Client: The target is an acyltransferase from an Anaerolineales bacterium: MPSFRKFLRTLIFGWQLHNLLSYFASFGPNLDIFNYFFRPGLLRLAGATIGRHVSIMPRVQVTPGELEIGDEVFINSDCRFACGGGIQIGDYCQIGNRVSLETIDHQLMPVVGGKRPSESAPIHVEDHVWIGSGAIVLPGVTIGEGAVVAAGAVVTKDVSAFTVVGGVPAKLLRRLPVNERQEEKQWEAKRPSSPSHYPYHSFQHH

The starting nanobody, numbered sequentially, is: DVQLQASGGGSVQAGGSLRLSCVASQNIGNNGWAGWYRQVPGSQRERVALISKSYISYAGSVEGRFTISRDNAKNSIYLQMNNLKPEDSAVYYCRALYGGTYWGQGTQVTVSS

The predicted pose of the binder on its target:
């Protein structure tokens, strides 16, 4: 009875078990023990790979698929991560409330007598990205390091590192000044730089 | 702490091949994502390839030419780079997520015309 064994495997180790665990991970109050341990812990049990010091606010929906979240990430409430095409979120990212990361789409051409076939493509959110509240990111998008997605934007194409995009569809609004050594001296950097991991020696003034 | 040691870089003519290796100081392969990034001086670090338990993703510029793989028994992550081009010249870094994010030191790849 291969179908019975497949049924048990699907129930125990398939997307239905994932959905149950991720459903419970959406619960609980906005308290640190829940944000840092309960919700990330249940999502790890459901198969997500989540780094250190990740805070997840209530009502974040996570669908079946591959999910990676790095270190020092904040995910505000009511977000949706549709993970069927794979979602990777780097370190030090800030995700505003009601953000949707969508990795599943459908073909534009209908098929006779059926629903449009699904397509998927991964979303990559690089380190130090800030995604404003209510933004929507479409399948296959890479958001480059240090980029900012303005609130309510619909991101349909890749976002270059250290740029700000906004609108529907999102367009470049400005470029951030990432390598201006003269500006660094104006702020008197007496203490050692805060660590960034590797691609920059820290120039944070924080 | 997990430490990652990248190696296998070097100089090669355009069209050649190199294989990068990244060895972890402890077992990291069962539960996480691993990948390779590269950086040209003066530019931002960019993702080259990622691997998880069931998913592999490549940057468009390297798809079809580079292959990422993992050997969990050796705590190692590999990048096979074929048909190398001068624009592939960069410092390559391995990255792993296993209860935390870890980066290796870079290994230089130089592709001459």
């Amino acid at each position: 009875m291969p179908s019975f064994r497949k049924f048990l495997r699907t129930l125990i180790f398939g997307w239905q078990l994932h959905n149950l665990l991720s459903y419970f991970a959406s619960f609980g109050p906005n308290l640190d023990i829940f944000n840092y341990f309960f919700r990330p812990g249940l999502l790890r049990l459901a198969g997500a790979t989540i780094g250190r010091h990740v805070s997840i606010m209530p009502r974040v929906q996570v669908t079946p698929g591959e999910l990676e979240i790095g270190d020092e990430v904040f995910i505000n409430s009511d977000c949706r991560f549709a993970c069927g095409g794979g979602i990777q979120i780097g370190d030090y990212c800030q995700i505003g409330n009601r953000v949707s990361l969508e990795t599943i789409d459908h073909q534009l051409m209908p098929v006779v007598g059926g629903k449009r076939p699904s397509e998927s493509a991964p979303i990559h959110v690089e380190d130090h990205v800030w995604i404003g509240s209510g933004a929507i990111v479409l399948p296959g998008v890479t958001i480059g390091e240090g980029a900012v997605v303005a609130a309510g934007a619909v991101v349909t194409k890749d976002v270059s590192a250290f740029t700000v995009v906004g609108g529907v569809p999102a367009k470049l609004l400005r470029r951030l000044p990432v390598n201006e050594r003269q500006e660094e001296k104006q702020w008197e950097a007496k203490r050692p730089s805060s660590p960034s991991h590797y691609p920059y020696h820290s120039f944070q003034h924080h | 702490d997990v430490q990652l040691q990248a190696s296998g870089g070097g100089s090669v003519q355009a069209g050649g091949s190199l294989r990068l290796s990244c060895v972890a100081s402890q077992n990291i392969g069962n539960n996480g994502w691993a990948g390779w990034y590269r950086q040209v001086p003066g530019s931002q670090r960019e993702r080259v390839a990622l691997i998880s338990k069931s998913y592999i993703s490549y940057a468009g510029s390297v798809e079809g030419r580079f292959t990422i793989s993992r050997d969990n028994a050796k705590n190692s992550i590999y990048l096979q780079m074929n048909n190398l081009k001068p624009e592939d010249s960069a410092v390559y870094y391995c990255r792993a997520l296993y209860g935390g994010t870890y980066w290796g030191q870079g290994t230089q790849v130089t592709v001459s015309s």

Consultant: Every structure and binding effect here is a computer prediction, not a measurement.

Client: In the binder's CDR3, L97 rests on target T49, E68 and G70, G99 and G100 graze the R52 region, and T101 hydrogen-bonds to R52, D71 and D91. Would L97→F + G99→R + G100→S + T101→K mature affinity?

Consultant: Yes, predicted affinity improves, making this the incumbent. The pose shifts, F97 meets target Q88, and K101 forms a salt bridge with D71, while R99 and S100 find no steady partner. Positive charge plausibly suits this acidic patch, though no mutation is isolated.

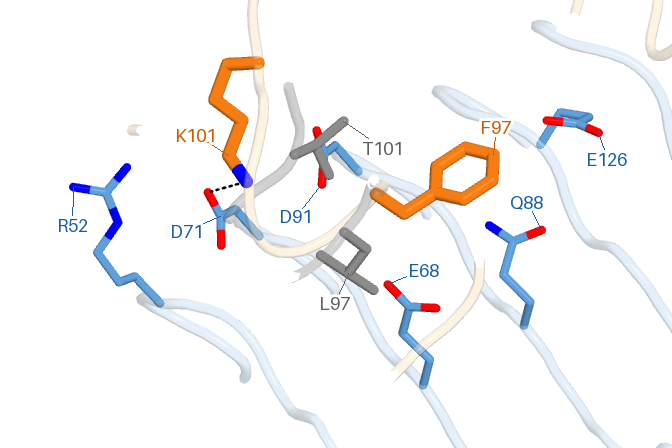
T101→K and L97→F near target D71, Q88 and D91, with the old binder laid onto the new pose, old side chains gray, new ones orange and target residues blue. The close-ups each come from a single predicted structure, whose polar contacts are dashed; the text counts only contacts that most of the models share.

Client: Binder Y55 in CDR2 lies against target E66 and the G84–G86 loop, S57 hydrogen-bonds to H124, and F97 and K101 hold Q88 and D71. What follows from Y55→S + S57→Y + F97→L + K101→T?

Consultant: Greatly reduced predicted binding. No reliable pose emerges, so the cause is unclear.

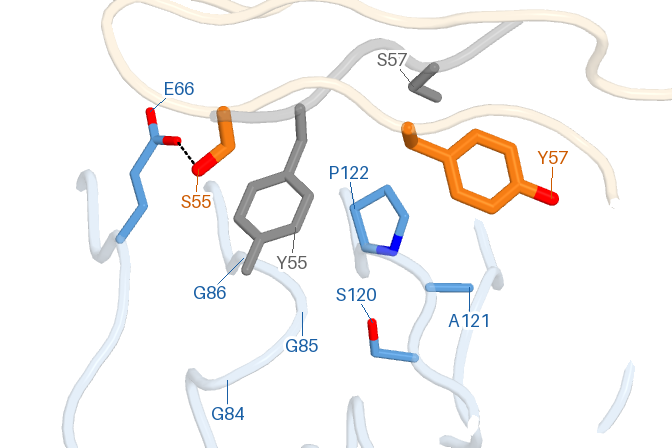
Y55→S and S57→Y near target E66, G84–G86 and P122.

Client: Binder K53 only brushes target E66, while Y55 covers the glycine loop. Is binding better with K53→S + Y55→V?

Consultant: No, it is predicted to be far worse. S53 hydrogen-bonds to E66, but V55 sits against P122 in a shifted pose. Losing the loop contact may outweigh the new bond.

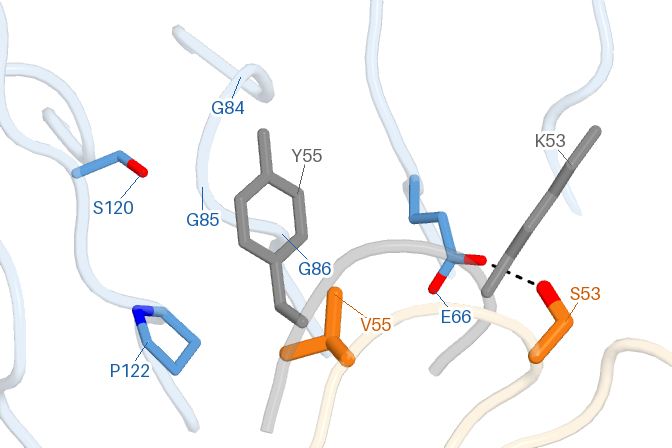
Y55→V and K53→S near target E66, G84–G86 and P122.

Client: Binder G32 in CDR1 skims target T49 and E68, S54 hydrogen-bonds to E66, Y55 lies on the glycine loop and F97 on Q88. Tighter or looser after G32→N + S54→Q + Y55→W + F97→S?

Consultant: Neither, really, in the prediction, so the incumbent stays. N32 hydrogen-bonds to target T49, S97 to E68 and W55 to the G85 backbone, while Q54 keeps only a backbone bond to E66. Binder R95 trades D91 and D127 for E68, so gains and losses may cancel.

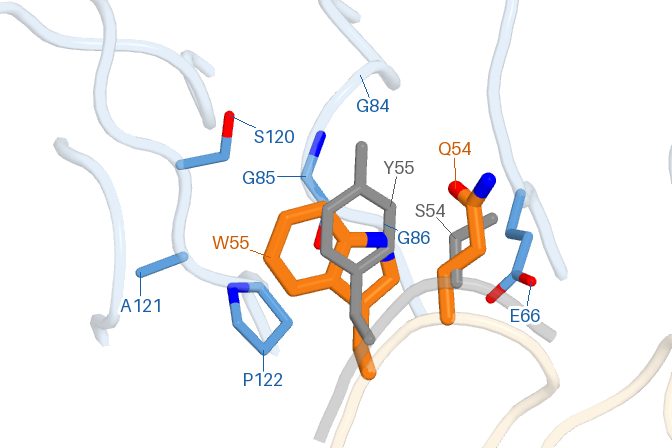
Y55→W and S54→Q near target E66, G85 and S120.

Client: Binder F97 touches target Q88, and Y98 touches T49 and makes a backbone bond to E68. I claim F97→V + Y98→F beats the incumbent. Agree?

Consultant: Disagree; predicted binding is far worse, with no dependable pose. Either the smaller side chain or the missing hydroxyl could matter.

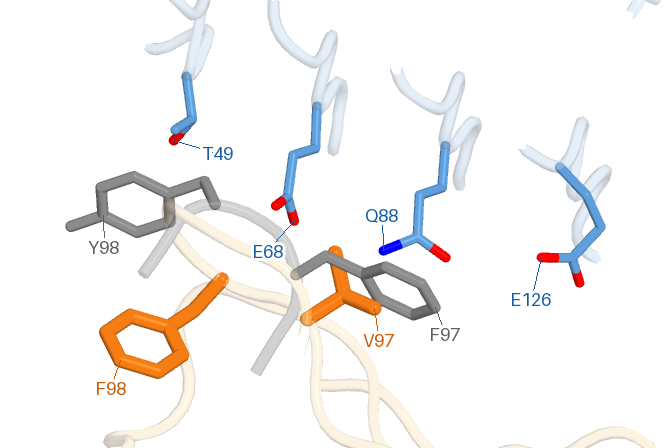
F97→V and Y98→F near target T49, E68 and Q88.

Client: Binder A34 in CDR1 has no steady contact, and K53 brushes target E66. Would A34→S + K53→S mature affinity?

Consultant: Yes, predicted affinity rises greatly, and this becomes the incumbent. S53 hydrogen-bonds to E66, while S34 still has no steady partner. The pose shifts, bringing binder F97 onto T49 and R95 to E68. A short hydroxyl may suit E66, but A34→S could contribute indirectly. This also points to valine as the earlier liability.

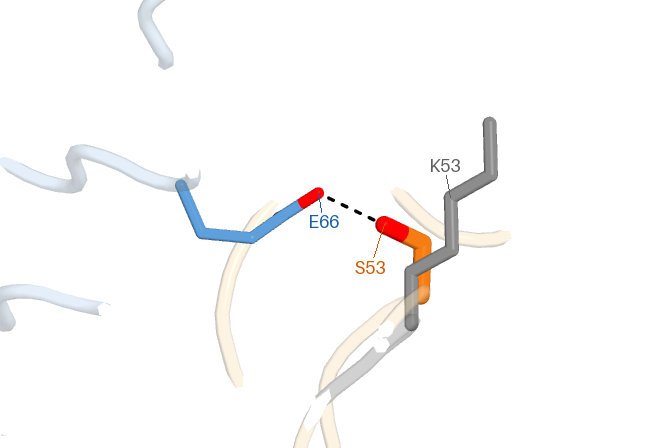
K53→S beside target E66.

Client: Binder L50 in CDR2 leans on target H124, S53 bonds to E66, F97 covers T49, E68 and G70, and R99 grazes G51, R52 and D71. What does L50→T + S53→Y + F97→Q + R99→N do?

Consultant: It sharply reduces predicted binding. T50 and Y53 scarcely reach their partners, Q97 loses G70, and N99 holds nothing steadily. Thinner packing and the lost serine bond may both cost something.

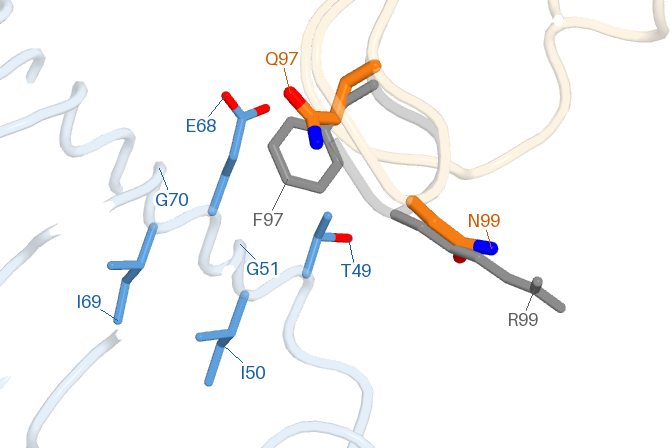
F97→Q and R99→N near target T49, G51, E68 and G70.

Client: From the same S53 and F97 contacts, is binding better with S53→N + F97→Y?

Consultant: No, the prediction is worse. N53 bonds to target E66 through backbone, and Y97 hydrogen-bonds to the G51 and I69 backbone but loses G70. Burying a hydroxyl may cost more than its bonds repay, though the contacts don't settle this.

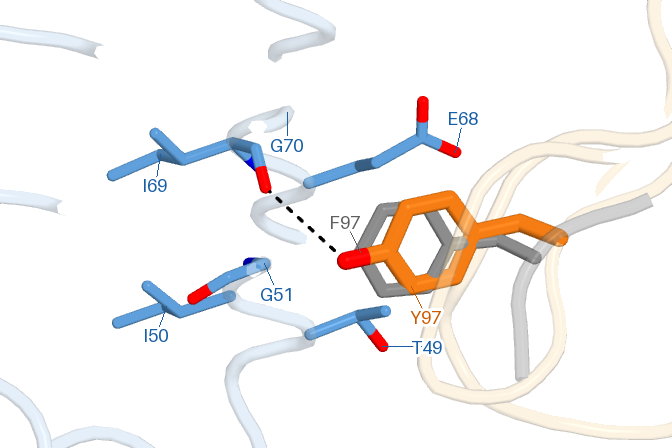
F97→Y near target T49, G51, E68, I69 and G70.

Client: Binder L50 rests on target H124, and S52 on E66. Tighter or looser after L50→S + S52→Y?

Consultant: Much looser, as modelled. The binder adopts a different pose, with S50 lacking steady contact and Y52 against target G86 and P122. The ring may not fit where serine sat.

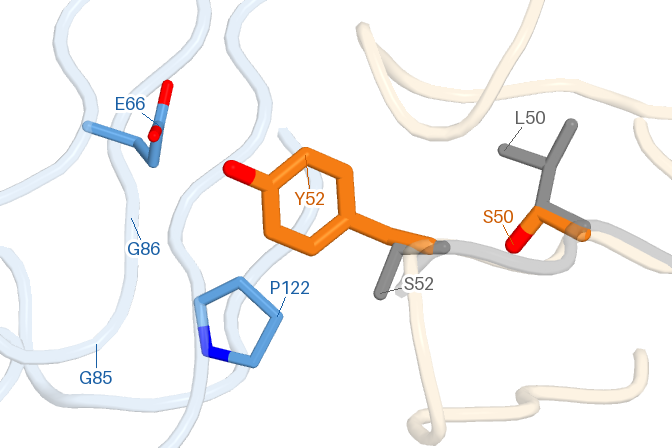
S52→Y and L50→S near target E66, G86 and P122, with the old binder laid onto the new pose.

Client: Binder S52 sits against target E66, and F97 against T49, E68 and G70. Suppose I call S52→N + F97→K the better binder?

Consultant: I disagree; it is predicted to bind far worse and finds no convincing pose. Nearby acidic residues apparently don't guarantee that a lysine helps, though N52 could be responsible.

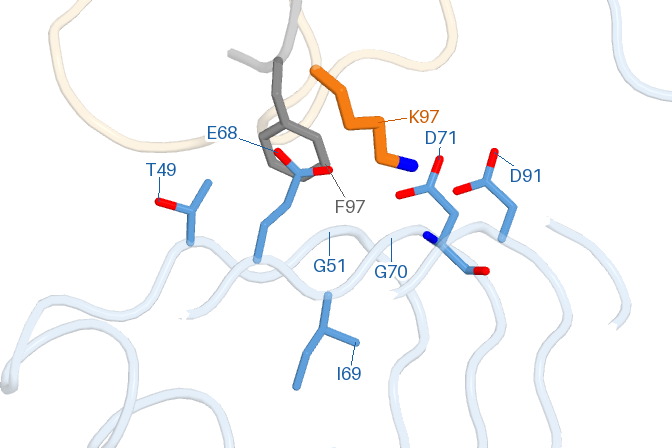
F97→K near target T49, E68 and D71, with the mutant laid onto the earlier design's pose.

Client: Binder N31 in CDR1 grazes target T49, Y55 covers E66 and the glycine loop, S57 bonds to H124, and F97 lies over E68. Is N31→Y + Y55→Q + S57→Q + F97→Y affinity-maturing?

Consultant: No, it severely erodes predicted affinity. Without a trustworthy pose, no contact explains the loss.

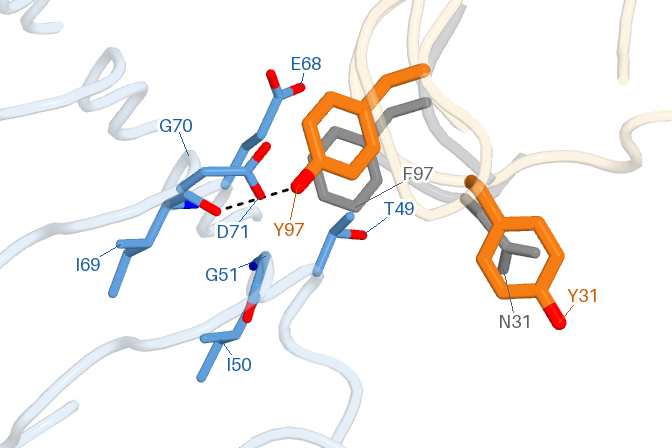
F97→Y and N31→Y near target T49, E68 and G70.

Client: From those same N31 and Y55 contacts, how would you summarise N31→T + Y55→L?

Consultant: Enhanced predicted binding, giving a new incumbent. T31 still only grazes target T49, L55 keeps just the E66 contact, and binder S54 regains a hydrogen bond to E66. The glycine-loop contact is therefore dispensable, so its loss alone cannot explain the valine mutant. Leucine may let CDR2 settle better around E66, though T31 could share the credit.

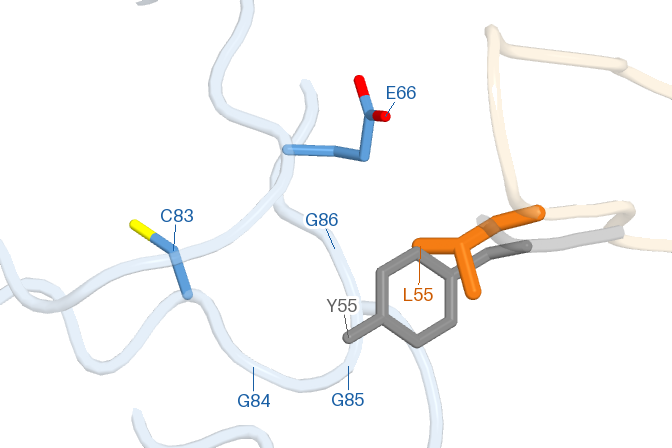
Y55→L near target E66 and C83–G86.

Client: Binder F97 covers target T49 and E68–G70, and K101 forms salt bridges with D91 and D127. Is binding better with F97→L + K101→T?

Consultant: No, predicted binding is worse. L97 touches much the same patch, and T101 hydrogen-bonds to D71 and D91, but the lysine's salt bridges vanish. Charge pairing, ring packing or both probably give the incumbent its edge.

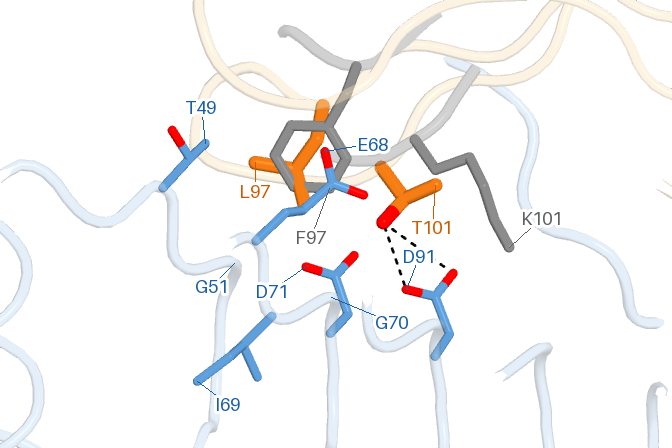
F97→L and K101→T near target T49, E68, D71 and D91.

Client: Binder L50 now lightly touches target Q88 and H124, and L55 rests on E66. Tighter or looser after L50→I + L55→P?

Consultant: Far looser in the prediction, with no credible pose. Proline may distort CDR2, or isoleucine's branching may fit poorly.

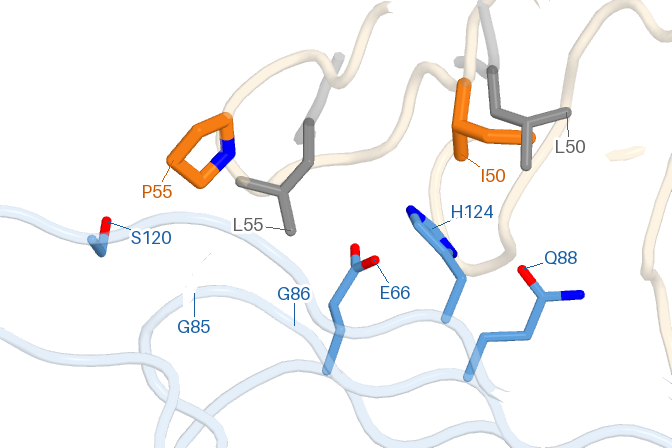
L55→P and L50→I near target E66, Q88 and H124.

Client: Binder S52 and L55 both lie against target E66. My claim is that S52→W + L55→G binds better. Agree?

Consultant: Disagree; predicted binding is far worse. W52 reaches E66 and P122, but G55 has no steady contact. The pose shifts, and binder S54 and S57 lose their bonds to E66 and H124, suggesting that added bulk or flexibility unseats CDR2.

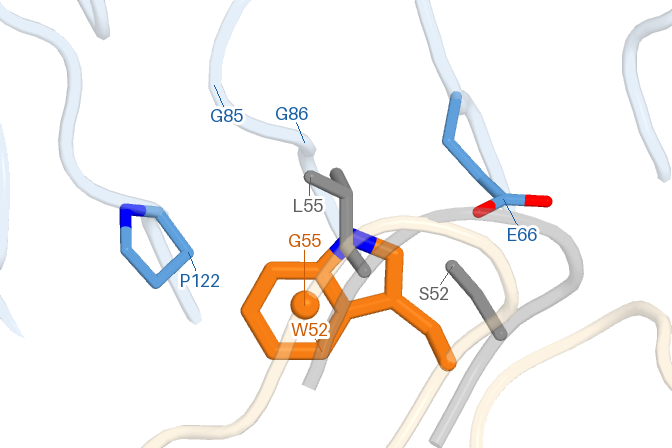
S52→W and L55→G near target E66, G86 and P122.

Client: Which design is best overall?

Consultant: The incumbent, carrying N31→T + A34→S + K53→S + Y55→L + L97→F + G99→R + G100→S + T101→K. Its interface is confidently modelled, and its predicted binding is far better than the starting design's: DVQLQASGGGSVQAGGSLRLSCVASQNIGNTGWSGWYRQVPGSQRERVALISSSLISYAGSVEGRFTISRDNAKNSIYLQMNNLKPEDSAVYYCRAFYRSKYWGQGTQVTVSS

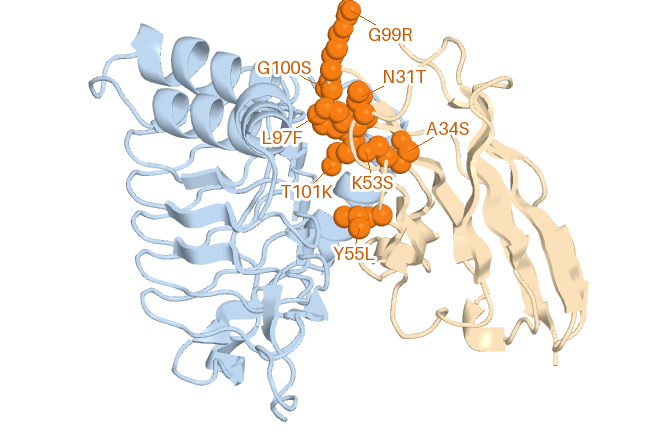
The whole final complex, with the target pale blue, the binder pale orange and side chains that differ from the start as orange spheres.

Client: What does this target want from a binder?

Consultant: The predictions favor small hydroxyl side chains at binder 52–54 and leucine at 55 around target E66, with serine at 57 bonding to H124. In CDR3, they favor phenylalanine at 97 over target T49 and E68–G70, S100 bonding to D71, and positive charges, with R95 facing E68 and K101 facing D91 and D127.

Binder W33 on target E68 and Q88, and framework Y37, Q44 and R47 on E126, F162 and H124, also carry the modelled interface but are never varied.

The predictions disfavor bulk at 52, replacing L50 or S57, and very short side chains or proline at 55, though these lessons all come from combined mutations. Extra hydrogen bonds alone are no assurance of better predicted binding.